The target is 50S ribosomal protein L17.

Target sequence: MRHRKNFYKLKRKRSHRKCLLSNLAYNLIKYKIIRTTLIKAKSLRQYLEPILTKSKINTINNIRLVLKYLKNKVIINYLFNKIGPIIKKRNGGYLRIIKTNNRIGDNSKMALIMFVDKIL

Starting minibinder: DEYDKVSPENLALLDRAVRIIIRTIELDEEAAYNHHHGHHRIAEALEAEAERVAREALVLYIEGSQ

Predicted starting complex, target first:
């Protein structure tokens, strides 16, 4: 980076994006379906798919790895104890993206993202 | 096409579920604000309302996932 201003701006943008994806992941795990922009849904799927793969096997090593991405202990426990066993039979493809009508205000492409398996 | 398709009826149910979930998230965020400011009784009431509303959304999610 040529300027501290540019480095600071890039660092804040990365931190904001990681916080946004972590918050979206928390909401998806908690509520099983969320609506967001199509771009965020794609990013969230890429962010979560490796985490969901690790959740299938409840070990301390996998919990420690997932903790790097999900900061909430309650949602991590829910992930490993409830969601992991349900999705265990799958090898990737845990999340479904459904394109919906564009948002009226700014015409953004919108989507629903949800688990393929029913999570009760 | 890399996106899944659902029936119009199921999409409407799922769309209703997510609108309710957005309200639930807003209630939980307001509860967090009240906890941060020491208004724990108000925050707990907001969390209870959020849970009640989330149960309605869960019914619609299950219905729309069929």

Nothing here is measured in a lab: structures and outcomes alike are computed predictions.

## Design 1: L14Q

Problem: The starting binder is the first reference, meaning the best design so far. Does L14Q make it less sticky?

Solution: Yes, it is predicted to be far less sticky. L14, on binder helix 1, rests against target I33 and M114, while the glutamine variant has no reliable pose. A polar amide probably suits this greasy patch poorly.

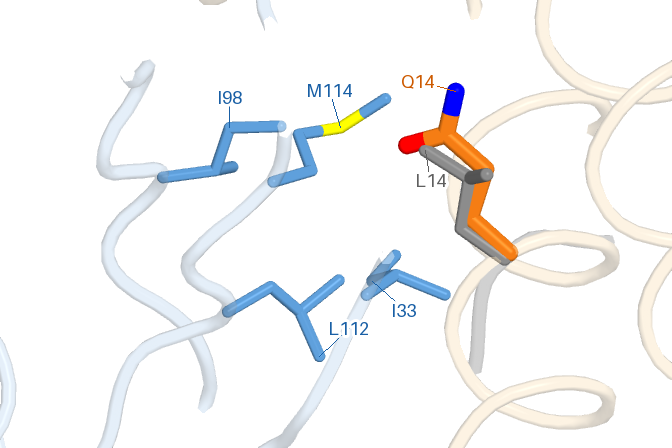
L14Q laid onto the reference pose, with the old side chain gray, the new one orange and target I33, I98, L112 and M114 blue. The close-ups each come from a single predicted structure, whose polar contacts are dashed; some don't hold up in repeat predictions, and the text doesn't count them.

## Design 2: I62K

Problem: Is I62K predicted to improve on the reference?

Solution: No, it is a step backward. I62, on binder helix 2, meets target L120. With lysine the binder's placement becomes uncertain, perhaps because a charged side chain is a poorer partner for leucine.

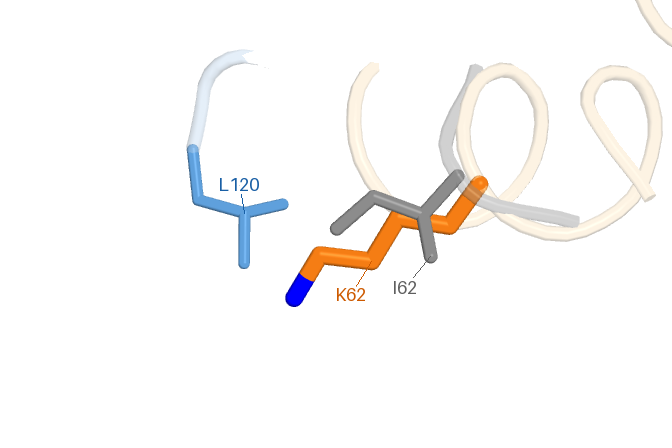
I62K beside target L120.

## Design 3: Y3M

Problem: Does Y3M improve affinity?

Solution: No, predicted affinity drops. Y3, in the binder's opening loop, touches target L38, K42 and I97 and hydrogen bonds to K42. Methionine has neither ring nor hydroxyl, which may be why no clear pose emerges.

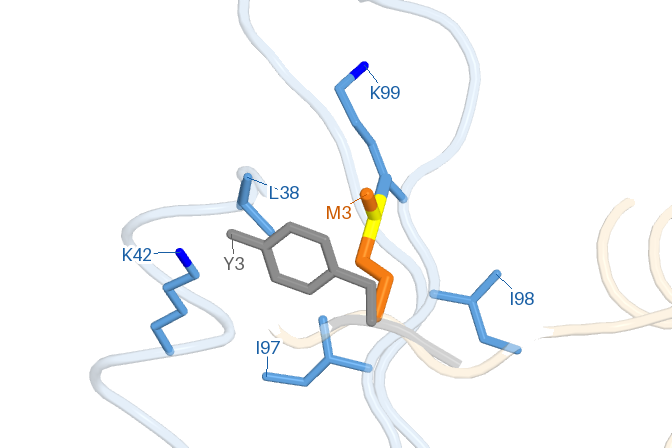
Y3M with target L38, K42, I97, I98 and K99.

## Design 4: V18D

Problem: How does V18D affect the bound state?

Solution: The modelled bound state is greatly destabilised. V18, on binder helix 1, lies against target strand residues I33, R35 and L112. The variant cannot be placed reliably, suggesting that burying a carboxylate costs more than the nearby arginine repays.

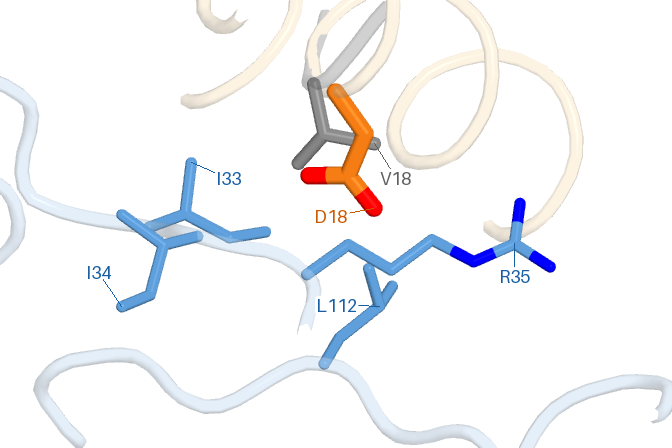
V18D laid onto the reference pose, with target I33, I34, R35 and L112.

## Design 5: S65L

Problem: Does the binder become less sticky with S65L?

Solution: Yes, it is predicted to be less sticky. S65, at the end of binder helix 2, touches target K118. Leucine leaves the pose unresolved and may be too bulky or greasy beside that lysine.

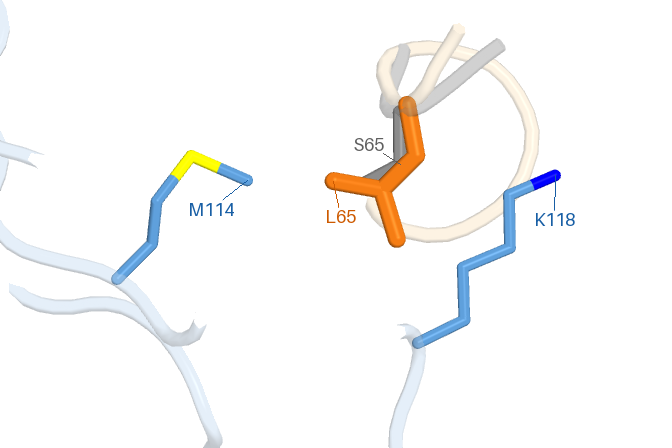
S65L laid onto the reference pose, with target M114 and K118.

## Design 6: I25W

Problem: Is I25W expected to beat the reference?

Solution: No, it falls behind. I25, on binder helix 1, sits against target Y31. The tryptophan variant has no dependable pose, possibly because its large ring does not fit there.

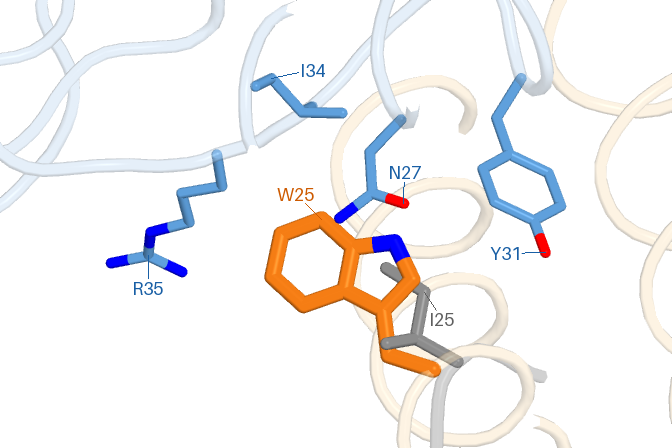
I25W laid onto the reference pose, with target N27, Y31, I34 and R35.

## Design 7: V18K

Problem: Does V18K raise affinity?

Solution: No, predicted affinity drops sharply. Valine's contacts with target I33, R35 and L112 give way to an uncertain pose. Lysine would bring length and positive charge next to that arginine, but aspartate also fares badly, so the site seems to reject either charge.

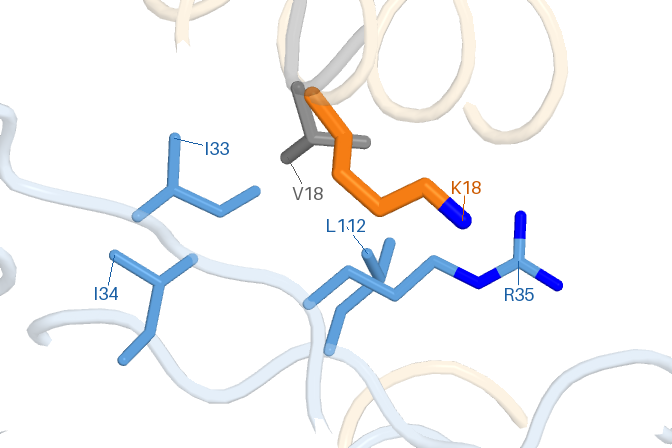
V18K laid onto the reference pose, with target I33, I34, R35 and L112.

## Design 8: L11K

Problem: What does L11K do to the bound state?

Solution: The computed bound state is destabilised. L11, on binder helix 1, only grazes target I98, T100 and L112, and the lysine variant has no trustworthy placement. Such light contacts do not readily explain the loss.

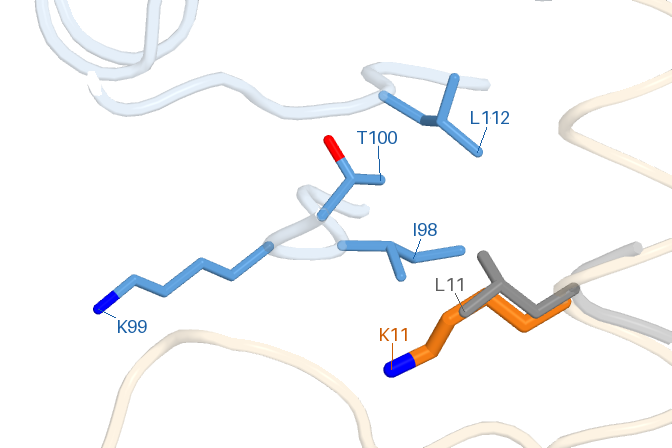
L11K with target I98, K99, T100 and L112.

## Design 9: L58H

Problem: Does L58H make the binder less sticky?

Solution: No, it is predicted to be far stickier. L58, on binder helix 2, only brushes target I119, whereas histidine settles against target L120. Binder I62 also gains contact with target K118. The compact, polar ring may fit the end of the target chain better. L58H is carried forward into the new reference.

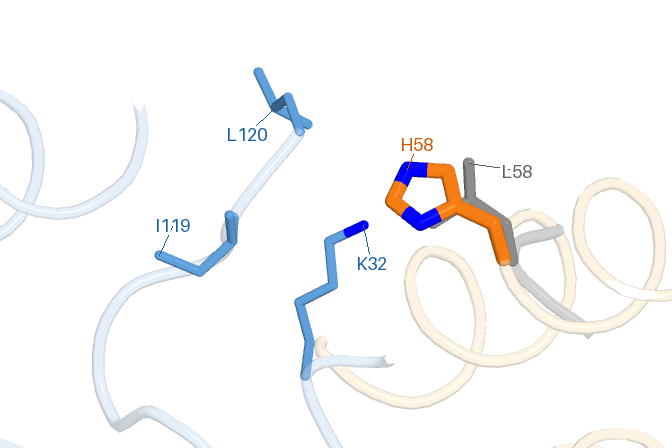
L58H with target K32, I119 and L120.

## Design 10: I25V

Problem: Is I25V predicted to improve on this reference?

Solution: No, it is a step backward. Both side chains touch target Y31, so the contacts alone do not explain it. With tryptophan also worse, isoleucine may simply be the best fit in size.

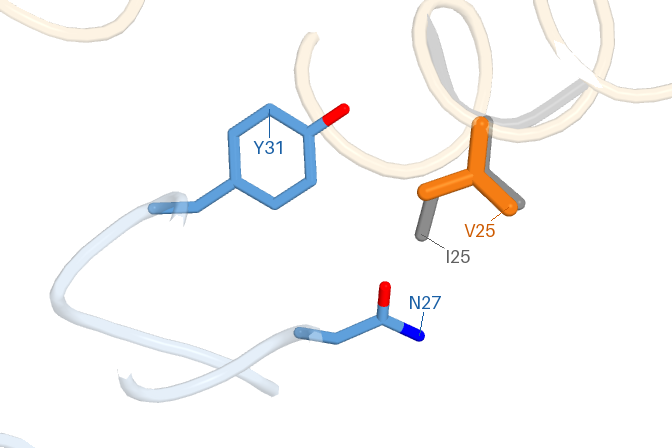
I25V with target N27 and Y31, the old binder laid onto the new pose.

## Design 11: V18G

Problem: Does V18G improve affinity?

Solution: Yes, predicted affinity improves. In the reference, valine contacts target I33, I34, R35 and L112, while glycine only skims the last two. Elsewhere, binder R19 and I22 now reach target R35 and binder A54 reaches target Y31, though binder I21 loses target I33. Removing the side chain may let the helices seat more favorably. V18G joins L58H in the reference.

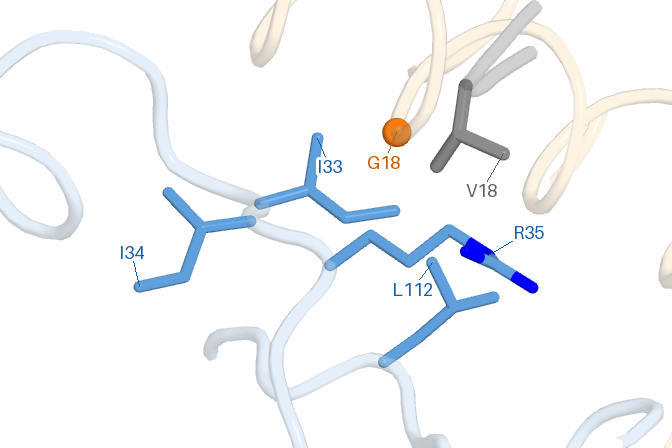
V18G with target I33, I34, R35 and L112.

## Design 12: G18D

Problem: How does G18D affect the bound state?

Solution: The modelled bound state is strongly destabilised. Glycine lightly touches target R35 and L112, and aspartate again yields no convincing pose. It probably forces a charge into a tight, largely hydrophobic space.

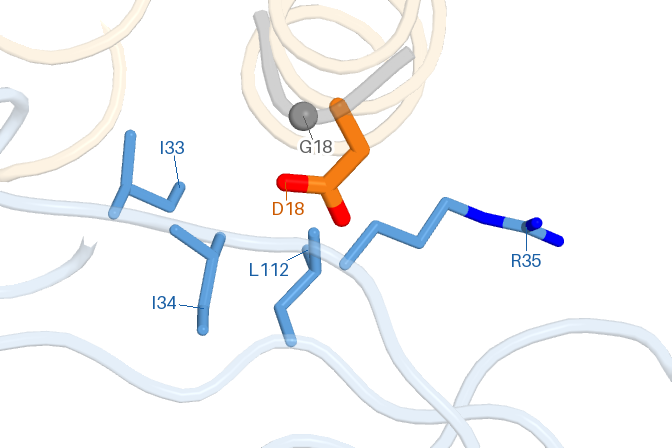
G18D laid onto the reference pose, with target I33, I34, R35 and L112.

## Design 13: H58R

Problem: Is the binder less sticky with H58R?

Solution: Yes, it is predicted to be less sticky. Arginine keeps the contact with target L120 and adds a hydrogen bond to its backbone, but sits close to the positive target K32. Binder I62 also loses target K118. Repulsion and lost packing may outweigh the new bond.

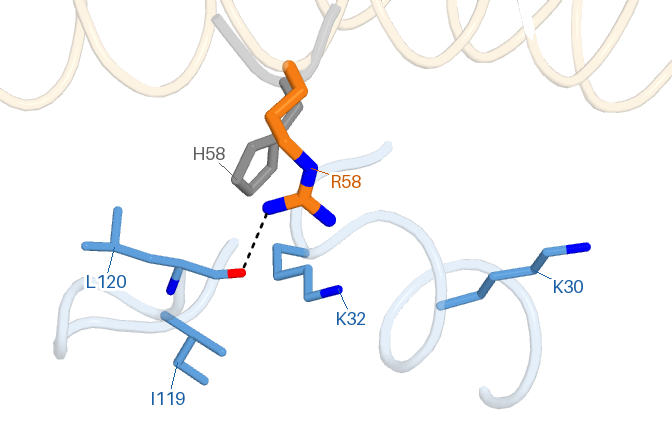
H58R with target K30, K32, I119 and L120.

## Design 14: S65D

Problem: Is S65D expected to improve on the reference?

Solution: No, the two are roughly equal. Aspartate keeps serine's contact with target K118 and adds target M114, with no evident benefit. Given the earlier loss with leucine, the position seems to prefer small polar residues. Serine stays.

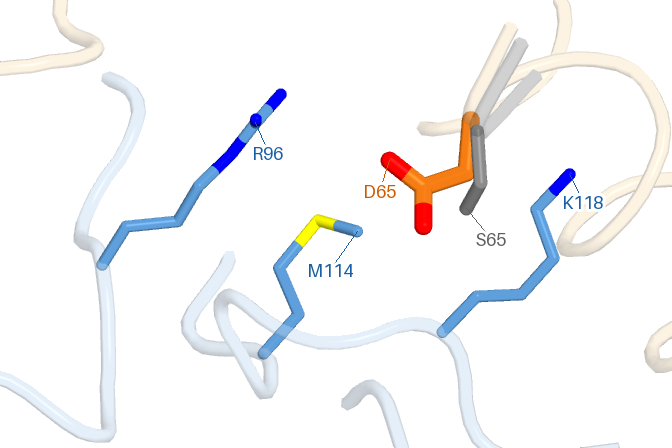
S65D with target R96, M114 and K118.

## Design 15: Y33Q

Problem: Does Y33Q raise affinity?

Solution: No, predicted affinity is steady. Y33, on binder helix 1, leans on target F7, while glutamine makes no lasting target contact. That aromatic pairing appears to contribute little. The reference keeps tyrosine.

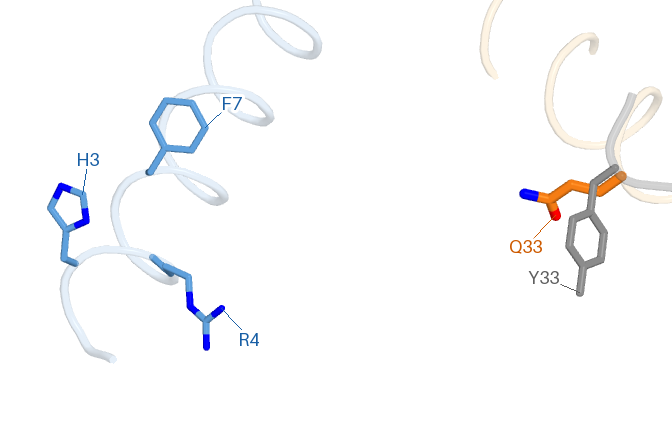
Y33Q with target H3, R4 and F7.

## Design 16: H58M

Problem: What does H58M do to the bound state?

Solution: The computed bound state is destabilised. Methionine contacts target Y31 in place of L120. Binder A54 loses target Y31, and binder I62 loses target K118. The flexible side chain seems to give up histidine's hold on the target's tail.

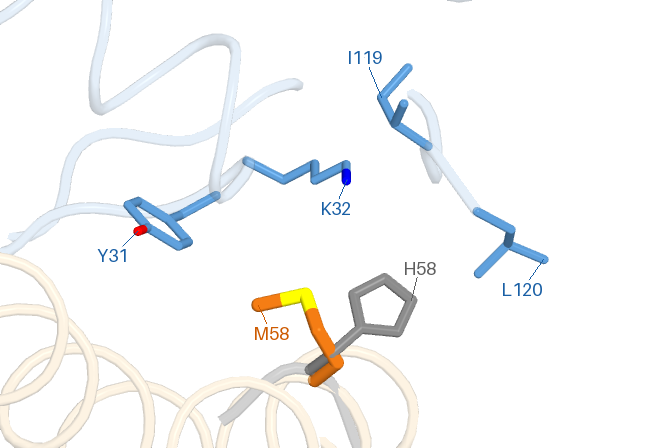
H58M with target Y31, K32, I119 and L120.

## Design 17: I22S

Problem: Does I22S make the binder less sticky?

Solution: No, it is predicted to be stickier. I22, on binder helix 1, presses on target R35, which serine hardly reaches, and binder I21 gains contact with target I34. A smaller, polar neighbor for the arginine may let the helix settle onto the strand. I22S is added to the reference.

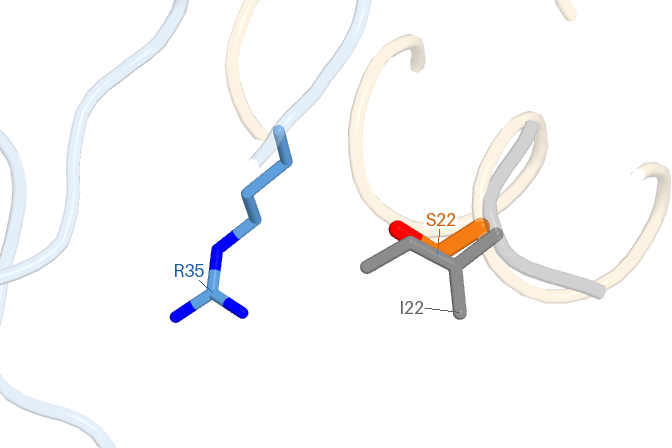
I22S beside target R35.

## Design 18: L14M

Problem: Is L14M predicted to improve on the reference?

Solution: No, it is a step backward. Methionine touches target I33 and M114 just as leucine does, so the contacts leave the loss unexplained. Leucine's branched, less flexible shape may matter as well as its hydrophobicity.

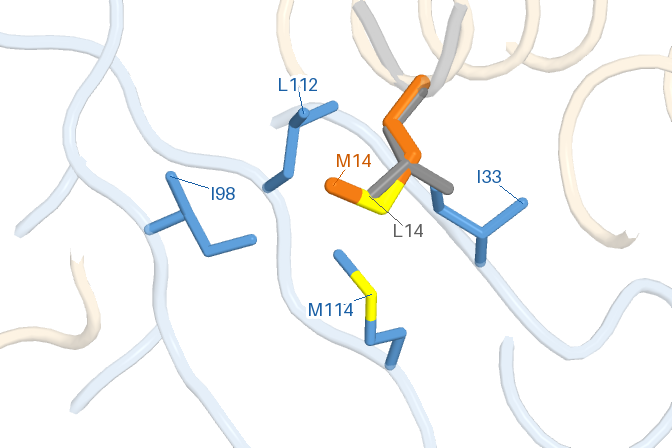
L14M with target I33, I98, L112 and M114.

## What the target wants

The best design carries L58H, V18G and I22S. It has a confidently modelled interface and is predicted to bind far better than the start.

Final sequence: DEYDKVSPENLALLDRAGRIISRTIELDEEAAYNHHHGHHRIAEALEAEAERVAREAHVLYIEGSQ

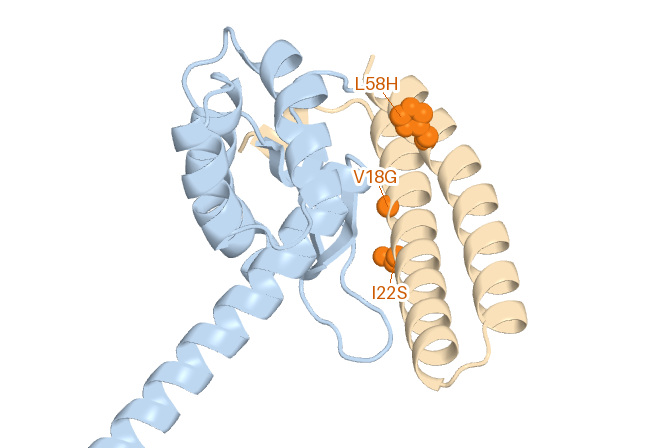
The final complex, with the target pale blue, the binder pale orange and side chains that differ from the start as orange spheres.

The predictions favor well-fitted hydrophobic contacts: binder L14 against target I33 and M114, binder I25 against target Y31, and binder I62 against target K118 and L120. Tyrosine is preferred to methionine at binder position 3, beside target I97. Binder V6, R19, I21, T24, D28, A54 and Y61 also line the modelled interface, though no edit tests them.

Facing target R35, the predictions favor small binder residues, with glycine at 18 and serine at 22. At the target's tail, they favor histidine at binder position 58 over leucine, arginine or methionine, and serine or aspartate at 65 over leucine.

They weigh most heavily against a charge at binder position 18 or glutamine at 14. They also disfavor lysine at 11 or 62, methionine at 14, and tryptophan or valine at 25.